Designing a helical minibinder against a Citromicrobium RelE/ParE family toxin

The surface covered by the binder lay in the N-terminal half of the target, a type II toxin-antitoxin system RelE/ParE family toxin from Citromicrobium. It comprised a short strand and the helices that followed it, where hydrophobic side chains were bordered by charged ones. All structures and binding outcomes below were computed, and none was checked by experiment.

Target sequence: MTDLVISEAARADLREIVDYIARDNPERAETFLDELLARITAVAEHPQAYPVRTDWPVPVRAAVHRRYLIVFREQEQRVEIARVLHSARDIPAILRDQ

Starting binder, 87 residues: MSEREALFEVFNKTVMAFAILMGSPHRERLRRAFLIFLRVEDDVPVREAIREFLDVLREVRAEGGLTPEQERQVDELIRELEEALRQ

This is the structural model for those sequences.
């Protein structure tokens, strides 16, 4: 069975997203978190359904939920969620600076 | 192990519990506890979240309806969270 880990950077990303939405709509922040977590667990069940991005500077995969990208890597029976980022951001630049 | 590393490990255990129990009628309790872990900077609110997760996990375990693998996963999480409260 594949292990799932949410990295510390991705935890901070999730906190920022939830806090941002909750400023105007606390109930939506909670349901959006449910949606993100459901997508994350689906990713962990079938990580090969999301090909490695060849257009990015690091070998990571991505799943889309609404306007966010769940950036992750898979190796040796483990899926690590590396970041959760709004799609309007400069994703390659963010990944390169890590 | 530092408190931050312990928090991070408990956080990831709560992610797993949430994933296993996504369709549970106790989802709101799990979400509230998860939000505490998501936002916490020290261990005080963490203990309350652990207690809430344990209550839900124990109720779900007692209700039945889990696969044998889910039972093992929930039992392991219960044991780990009980140990976390003893620290």
């Amino acid at each position: 069975m594949t292990d799932l880990v949410i990295s510390e950077a991705a935890r901070a990303d999730l906190r920022e997203i939830v806090d941002y939405i909750a400023r105007d709509n606390p109930e939506r922040a909670e349901t959006f978190l449910d949606e993100l977590l459901a997508r994350i667990t689906a990713v962990a069940e079938h990580p090969q359904a999301y090909p490695v991005r060849t257009d990015w500077p690091v070998p990571v995969r991505a799943a889309v939920h609404r306007r966010y990208l769940i950036v992750f890597r898979e190796q040796e029976q483990r899926v690590e969620i590396a970041r959760v980022l709004h799609s309007a951001r400069d994703i390659p630049a963010i990944l390169r600076d890590q | 192990m530092s408190e931050r590393e312990a928090l991070f490990e408990v956080f990831n255990k709560t992610v797993m519990a949430f994933a296993i129990l996504m369709g549970s009628p106790h989802r709101e309790r799990l979400r509230r506890a998860f939000l505490i872990f998501l936002r916490v900077e020290d261990d005080v609110p963490v203990r309350e979240a652990i207690r809430e997760f344990l209550d839900v996990l124990r109720e779900v375990r007692a209700e039945g309806g889990l696969t044998p693998e889910q039972e093992r996963q929930v039992d392991e999480l219960i044991r780990e969270l009980e140990e976390a409260l003893r620290q």

In the starting model, the binder's first helix ran across the target's strand at V5 and I6 and continued to target L37, A38 and T41. Its second helix lay against target L14, V18 and L33, flanked by salt bridges to target R15, D19, E30 and D34. A script chose the changes, all of them in the binder, and each candidate was built from and compared with the best design so far.

Candidate 1. With Q73P, predicted engagement of the target persisted essentially unchanged. Binder Q73, in the fourth helix, had only grazed target M1, and the proline made no steady contact. Proline often disrupts a helix, but no cost was apparent at this peripheral position. The starting design was retained.

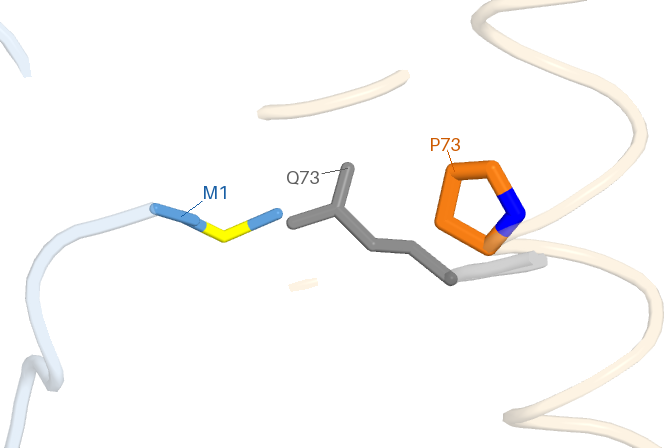
Q73P is shown near target M1, with the old side chain in gray, the new one in orange and the target's residues in blue. Throughout, dashed lines are the polar contacts of just the one model drawn; the text goes by what most predictions agree on, which may be fewer bonds.

Candidate 2. Following A19R, the binder's predicted affinity increased. Binder A19, in the first helix, had touched only target T41. The arginine kept that contact, reached target M1 and L4, and hydrogen bonded to the backbone of target T2. Its long stem probably filled space that alanine had left empty, while its polar tip found a partner without needing an acidic side chain. A19R was carried forward.

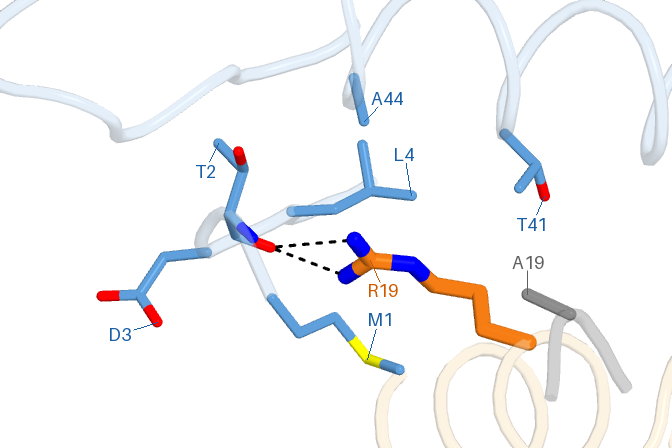
A19R is shown with target M1, T2, L4 and T41.

Candidate 3. Following V15K, the complex showed greatly impaired binding in the prediction. Binder V15, in the first helix, had rested against target I6. The lysine variant could not be placed on the target with confidence, so its contacts were unknown. A long, charged side chain was plausibly a poor substitute for a compact hydrophobic one beside isoleucine. Valine was kept.

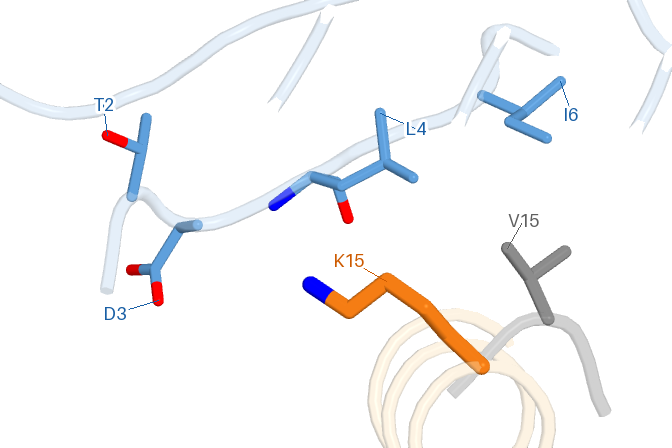
V15K is shown with target T2, D3, L4 and I6.

Candidate 4. N12W was classified as strongly affinity-reducing in the model. Binder N12, in the first helix, had lain against target V5 and hydrogen bonded to the backbone of target I6. Tryptophan bonded to the backbone of target L4 instead and touched L4 and V5. Binder V15 lost target I6, binder F11 lost target R11, and binder M22 lost target T41. The bulky ring seemed to have shifted the first helix, at a cost that new contacts from the second helix to target R11 did not repay. The change was dropped.

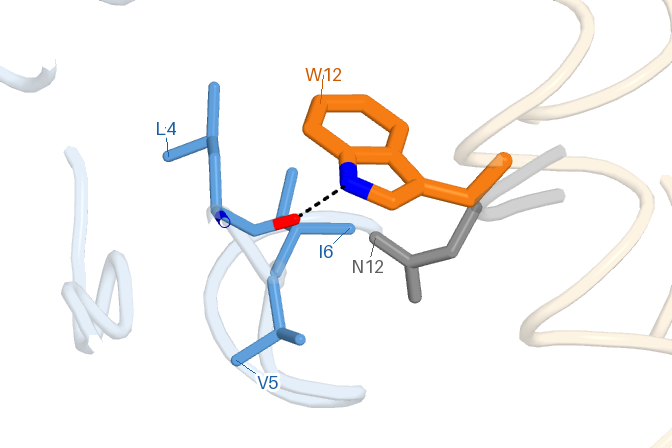
N12W is shown with target L4, V5 and I6.

Candidate 5. For the R27Y variant, predicted binding to the target deteriorated. In the best design so far, binder R27 in the second helix made only glancing contact with target D34 and A38. Tyrosine lay against D34 and hydrogen bonded to it, so the new contacts did not explain the decline. One possibility was that a positive charge near this acidic residue helped even without a steady salt bridge. Arginine stayed.

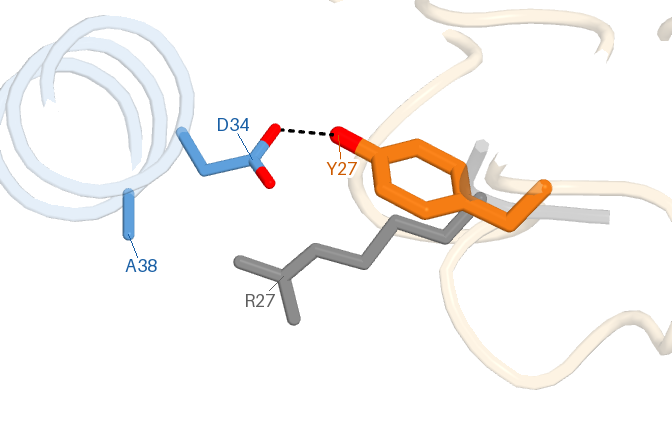
R27Y is shown with target D34 and A38.

Candidate 6. The V40G variant was compared with the best design so far, and its predicted binding was judged worse. Binder V40, in the second helix, had only brushed target R11 and R15, and glycine still brushed R15. So little contact was lost that the cause may have lain within the binder, since glycine makes a helix more flexible. The change was not kept.

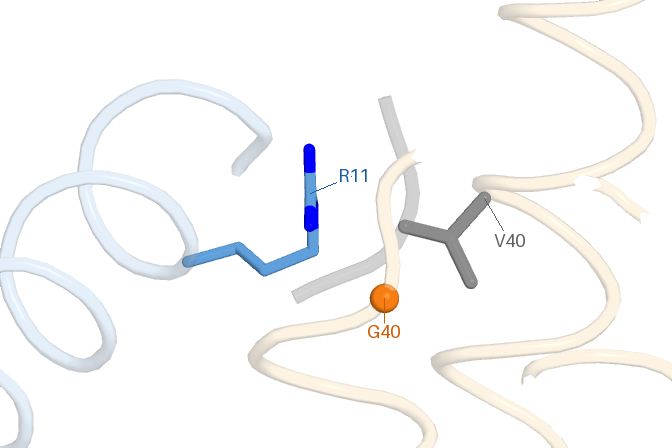
V40G is shown beside target R11.

Candidate 7. Modelled engagement of the target by the F8V variant waned. Binder F8, in the first helix, had spread over target I6, S7 and E8, where the strand led into a helix. Valine reached only E8. The smaller side chain apparently gave up coverage without offering any polar interaction in return. Phenylalanine remained.

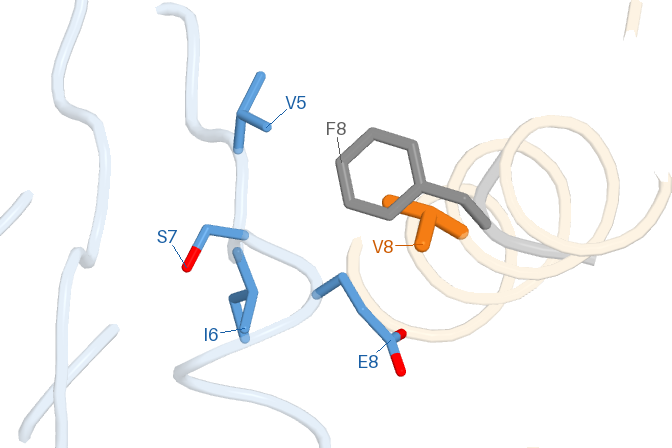
F8V is shown with target I6, S7 and E8.

Candidate 8. After F11W, predicted affinity for the target decreased sharply. Binder F11, in the first helix, had sat against target I6 and R11. Tryptophan kept both contacts and added a hydrogen bond to the backbone of I6, while binder M16 lost touch with target M1. These differences hardly accounted for so large a decline, although the bigger ring may have fitted poorly in a space suited to phenylalanine. The change was discarded.

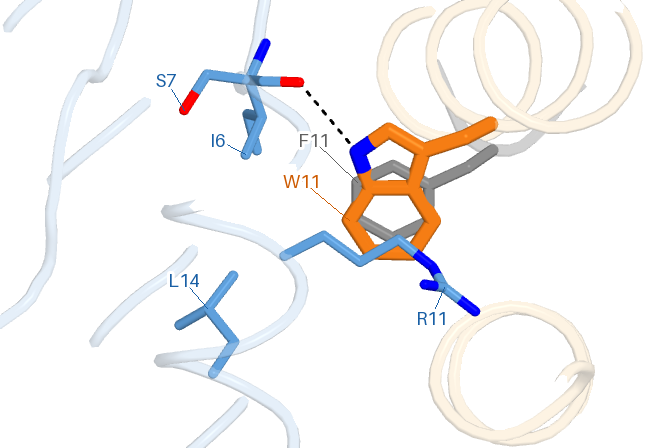
F11W is shown with target I6, S7, R11 and L14.

Candidate 9. Following L35F, the complex was predicted to show greatly improved binding. Binder L35, in the second helix, had contacted target E30 and L33. Phenylalanine kept both and extended to target V18 and A29, probably filling a hydrophobic hollow that leucine had only partly occupied. Nearby, binder R39 gained contact with target V18, binder L38 with target L33, and binder F18 with target D34, while binder F37 and L38 lost contacts with target R11. L35F joined A19R in the best design so far.

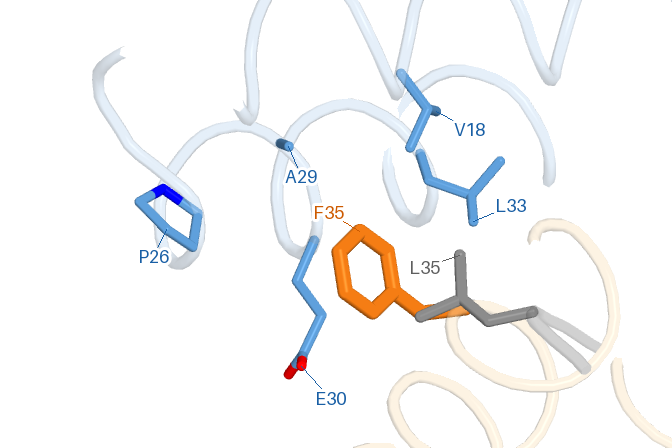
L35F is shown with target V18, A29, E30 and L33.

Candidate 10. F8D was classified as roughly affinity-neutral in the prediction. By this stage, binder F8 touched target S7 and E8 but no longer I6. Aspartate stayed against E8, bringing like charges close together, and formed a salt bridge with target R11. That bridge may have offset both the repulsion and the missing ring, a compensation that valine could not have offered on the earlier design. The best design so far was left as it was.

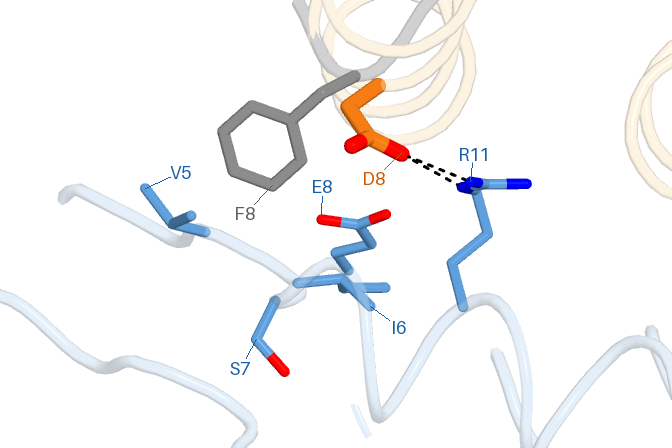
F8D is shown with target S7, E8 and R11.

Candidate 11. For the variant combining N12Q and V40G, binding was predicted to deteriorate. Glutamine at binder position 12 kept the hydrogen bond to the backbone of target I6, but lay against I6 instead of V5. Binder V40 had by now formed a backbone hydrogen bond with target R15, and glycine there made no steady contact. Binder R31 also lost its salt bridge to target E30. V40G had been unfavorable on its own earlier, so the share due to N12Q was unclear. Neither change was kept.

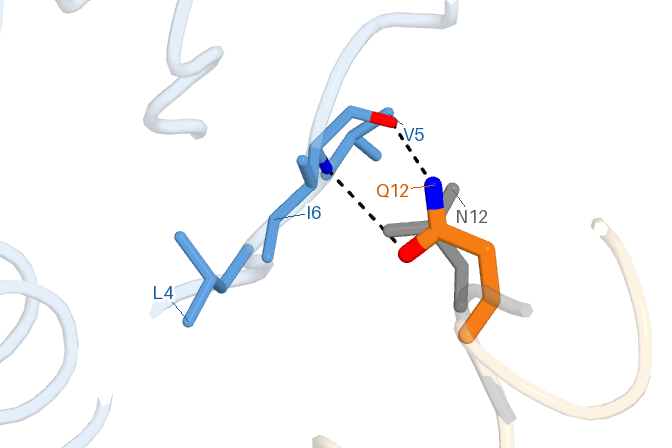
N12Q is shown with target L4, V5 and I6.

Candidate 12. Set against the best design so far, the M22R variant was judged worse in computed binding. Binder M22, in the first helix, had nestled against target A38 and T41. Arginine left both to form a salt bridge with target E45, and binder R27 and F18 lost their contacts with target D34. An ion pair at the rim was apparently worth less than the close fit it displaced. Methionine was retained.

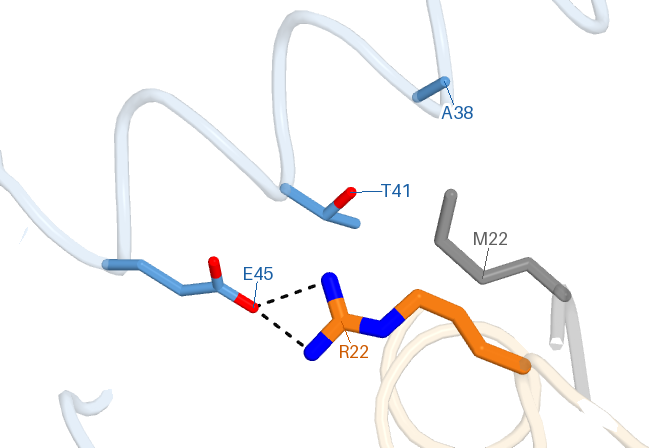
M22R is shown with target A38, T41 and E45.

Candidate 13. Predicted engagement of the target by the Q73N variant waned markedly. Binder Q73 had only a fleeting contact with target M1, and asparagine had no steady one. Elsewhere, binder V40 lost its backbone hydrogen bond with target R15. The contacts did not explain the size of the decline, particularly as proline had been tolerated here in the starting design. Glutamine stayed.

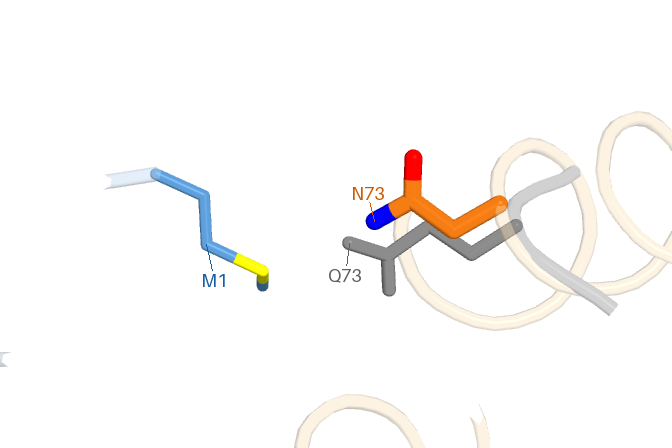
Q73N is shown near target M1.

Candidate 14. Following N12D, the binder's expected affinity decreased steeply. Aspartate is almost the same size as asparagine, yet it only skimmed target V5 and I6 and lost the hydrogen bond to the I6 backbone. Binder R31 also lost its salt bridge to target E30. Unlike asparagine, a charged aspartate side chain cannot donate a hydrogen bond, and it is costly to shield from water. Either could have made it unsuitable against this strand. The change was dropped.

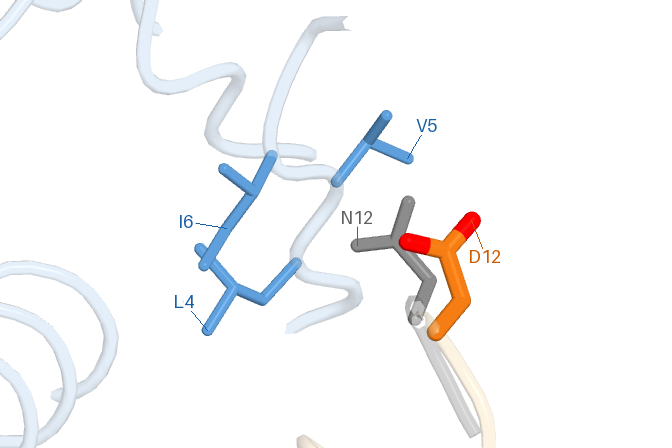
N12D is shown with target L4, V5 and I6.

Candidate 15. Following N12Q together with M22R, the modelled complex showed severely impaired binding. Binder Q12 kept the hydrogen bond to the backbone of target I6 but lost contact with V5. Binder R22 touched target T41 and paired with E45, but lost A38. The bonds from binder R31 to target E30 and from binder V40 to target R15 also disappeared. The decline exceeded that of M22R alone, suggesting that the longer amide at position 12 added a cost, at least in this combination. Neither change was carried forward.

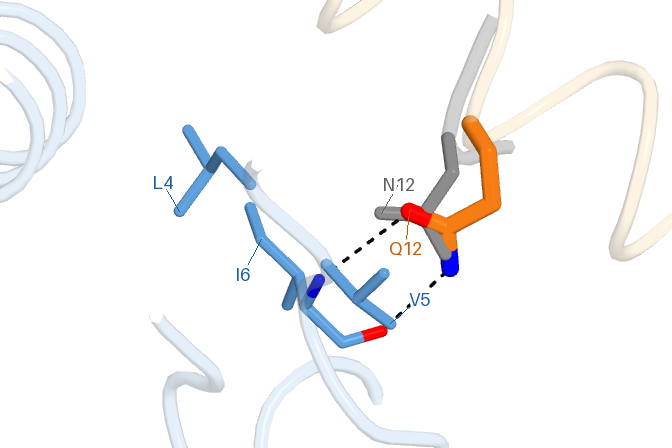
N12Q is shown against target L4, V5 and I6.

Candidate 16. The pairing of F8D with T14W was classified as affinity-enhancing in the model. Binder D8 again sat beside target E8 and formed a salt bridge with target R11. Binder position 14, in the first helix, made no steady target contact as either threonine or tryptophan. Binder E41 gained a salt bridge to target R11, and binder R39 replaced V40 in backbone hydrogen bonding with target R15, while binder F34 lost target L33. Because F8D alone had been neutral on the same design, the gain seemed to require T14W, perhaps through an indirect effect on how the helices sat. T14W was never tried alone. Both changes were carried forward.

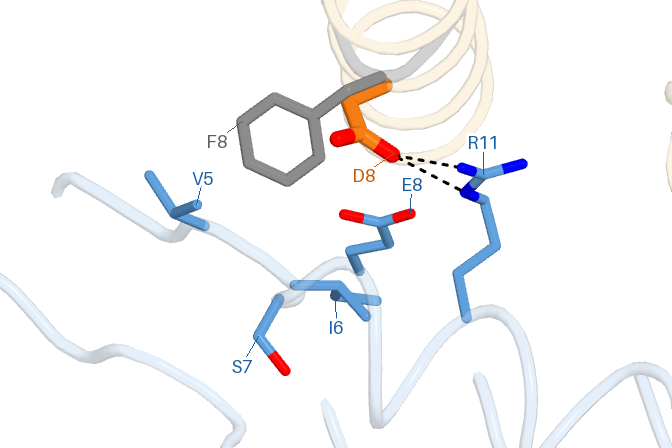
F8D is shown with target S7, E8 and R11.

Candidate 17. For the M22F variant, binding was expected to deteriorate. Where binder M22 had touched both target A38 and T41, phenylalanine touched only A38. Like arginine before it, the rigid ring seemed unable to match the way flexible, uncharged methionine followed this shallow surface. The change was not adopted.

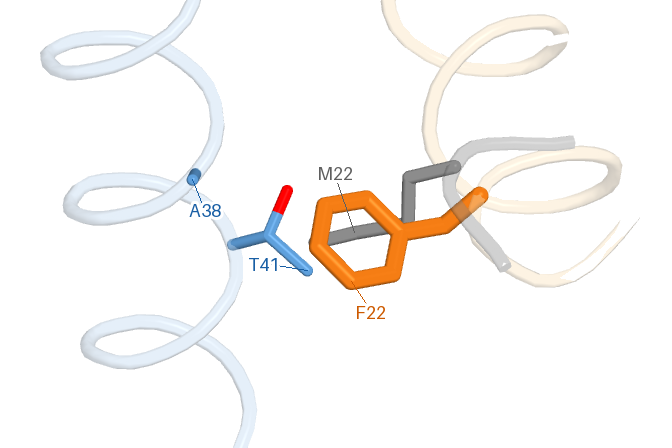
M22F is shown with target A38 and T41.

Candidate 18. The variant with R4Q and F11I was compared with the best design so far, and its predicted binding was judged far worse. Binder R4, in the first helix, had formed a salt bridge with target E8, whereas glutamine only grazed target E8 and R11. Isoleucine at binder position 11 kept target R11 but lost I6. Binder N12 also lost its hydrogen bond to the I6 backbone, and new contacts with target L4, L14 and L37 evidently did not compensate. Either change could have loosened this end of the helix, and their effects could not be separated. Both were discarded.

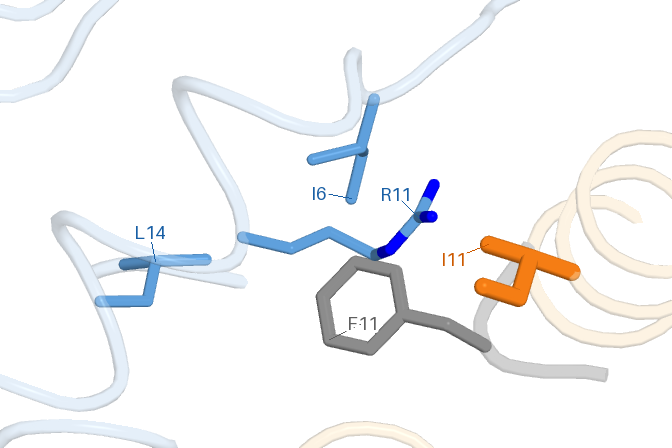
F11I is shown with target I6, R11 and L14.

The best design overall was candidate 16, which carried F8D, T14W, A19R and L35F. Its predicted binding was far better than that of the starting design, and its interface was modelled with confidence.

Final binder: MSEREALDEVFNKWVMAFRILMGSPHRERLRRAFFIFLRVEDDVPVREAIREFLDVLREVRAEGGLTPEQERQVDELIRELEEALRQ

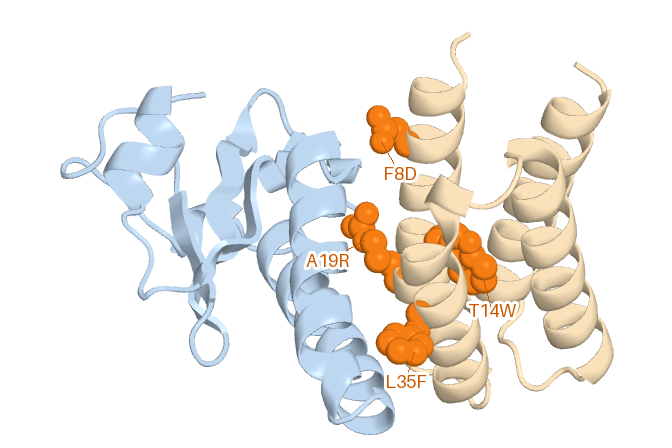
The whole final complex is shown with the target in pale blue, the binder in pale orange and the side chains that differed from the start as orange spheres.

Along the target's strand, the predictions favored a close fit from the binder's first helix: phenylalanine at 11 and compact, hydrophobic valine at 15 against target I6, and asparagine at 12 touching target V5 while bonding to the I6 backbone. Farther along, they favored a long arginine at binder position 19, reaching the target's N-terminus, and flexible methionine at 22 over target A38 and T41. On the second helix, they favored phenylalanine at 35 among target V18, A29 and L33, the change that gave the largest predicted gain. Binder F18, F34 and L38 supplied further hydrophobic contact but were never varied.

Around this core, the favored design matched the target's charges. Binder R4 paired with target E8, binder R27 and R31 with target D34, binder R32 with target E30, and binder R39 with target D19. Binder D8 and E41 met target R11, and binder D42 met target R15, although D8 came with a predicted gain only alongside W14. Most of these pairs were not tested individually.

The predictions argued against extra bulk at binder positions 11 and 12, and against aspartate at 12, lysine at 15, and arginine or phenylalanine at 22. They also disfavored valine at 8, tyrosine at 27, glycine at 40 and, for unexplained reasons, asparagine at 73. A new hydrogen bond or salt bridge was not enough by itself, and the clearest predicted gains came from side chains that kept their existing contacts while reaching more of the target.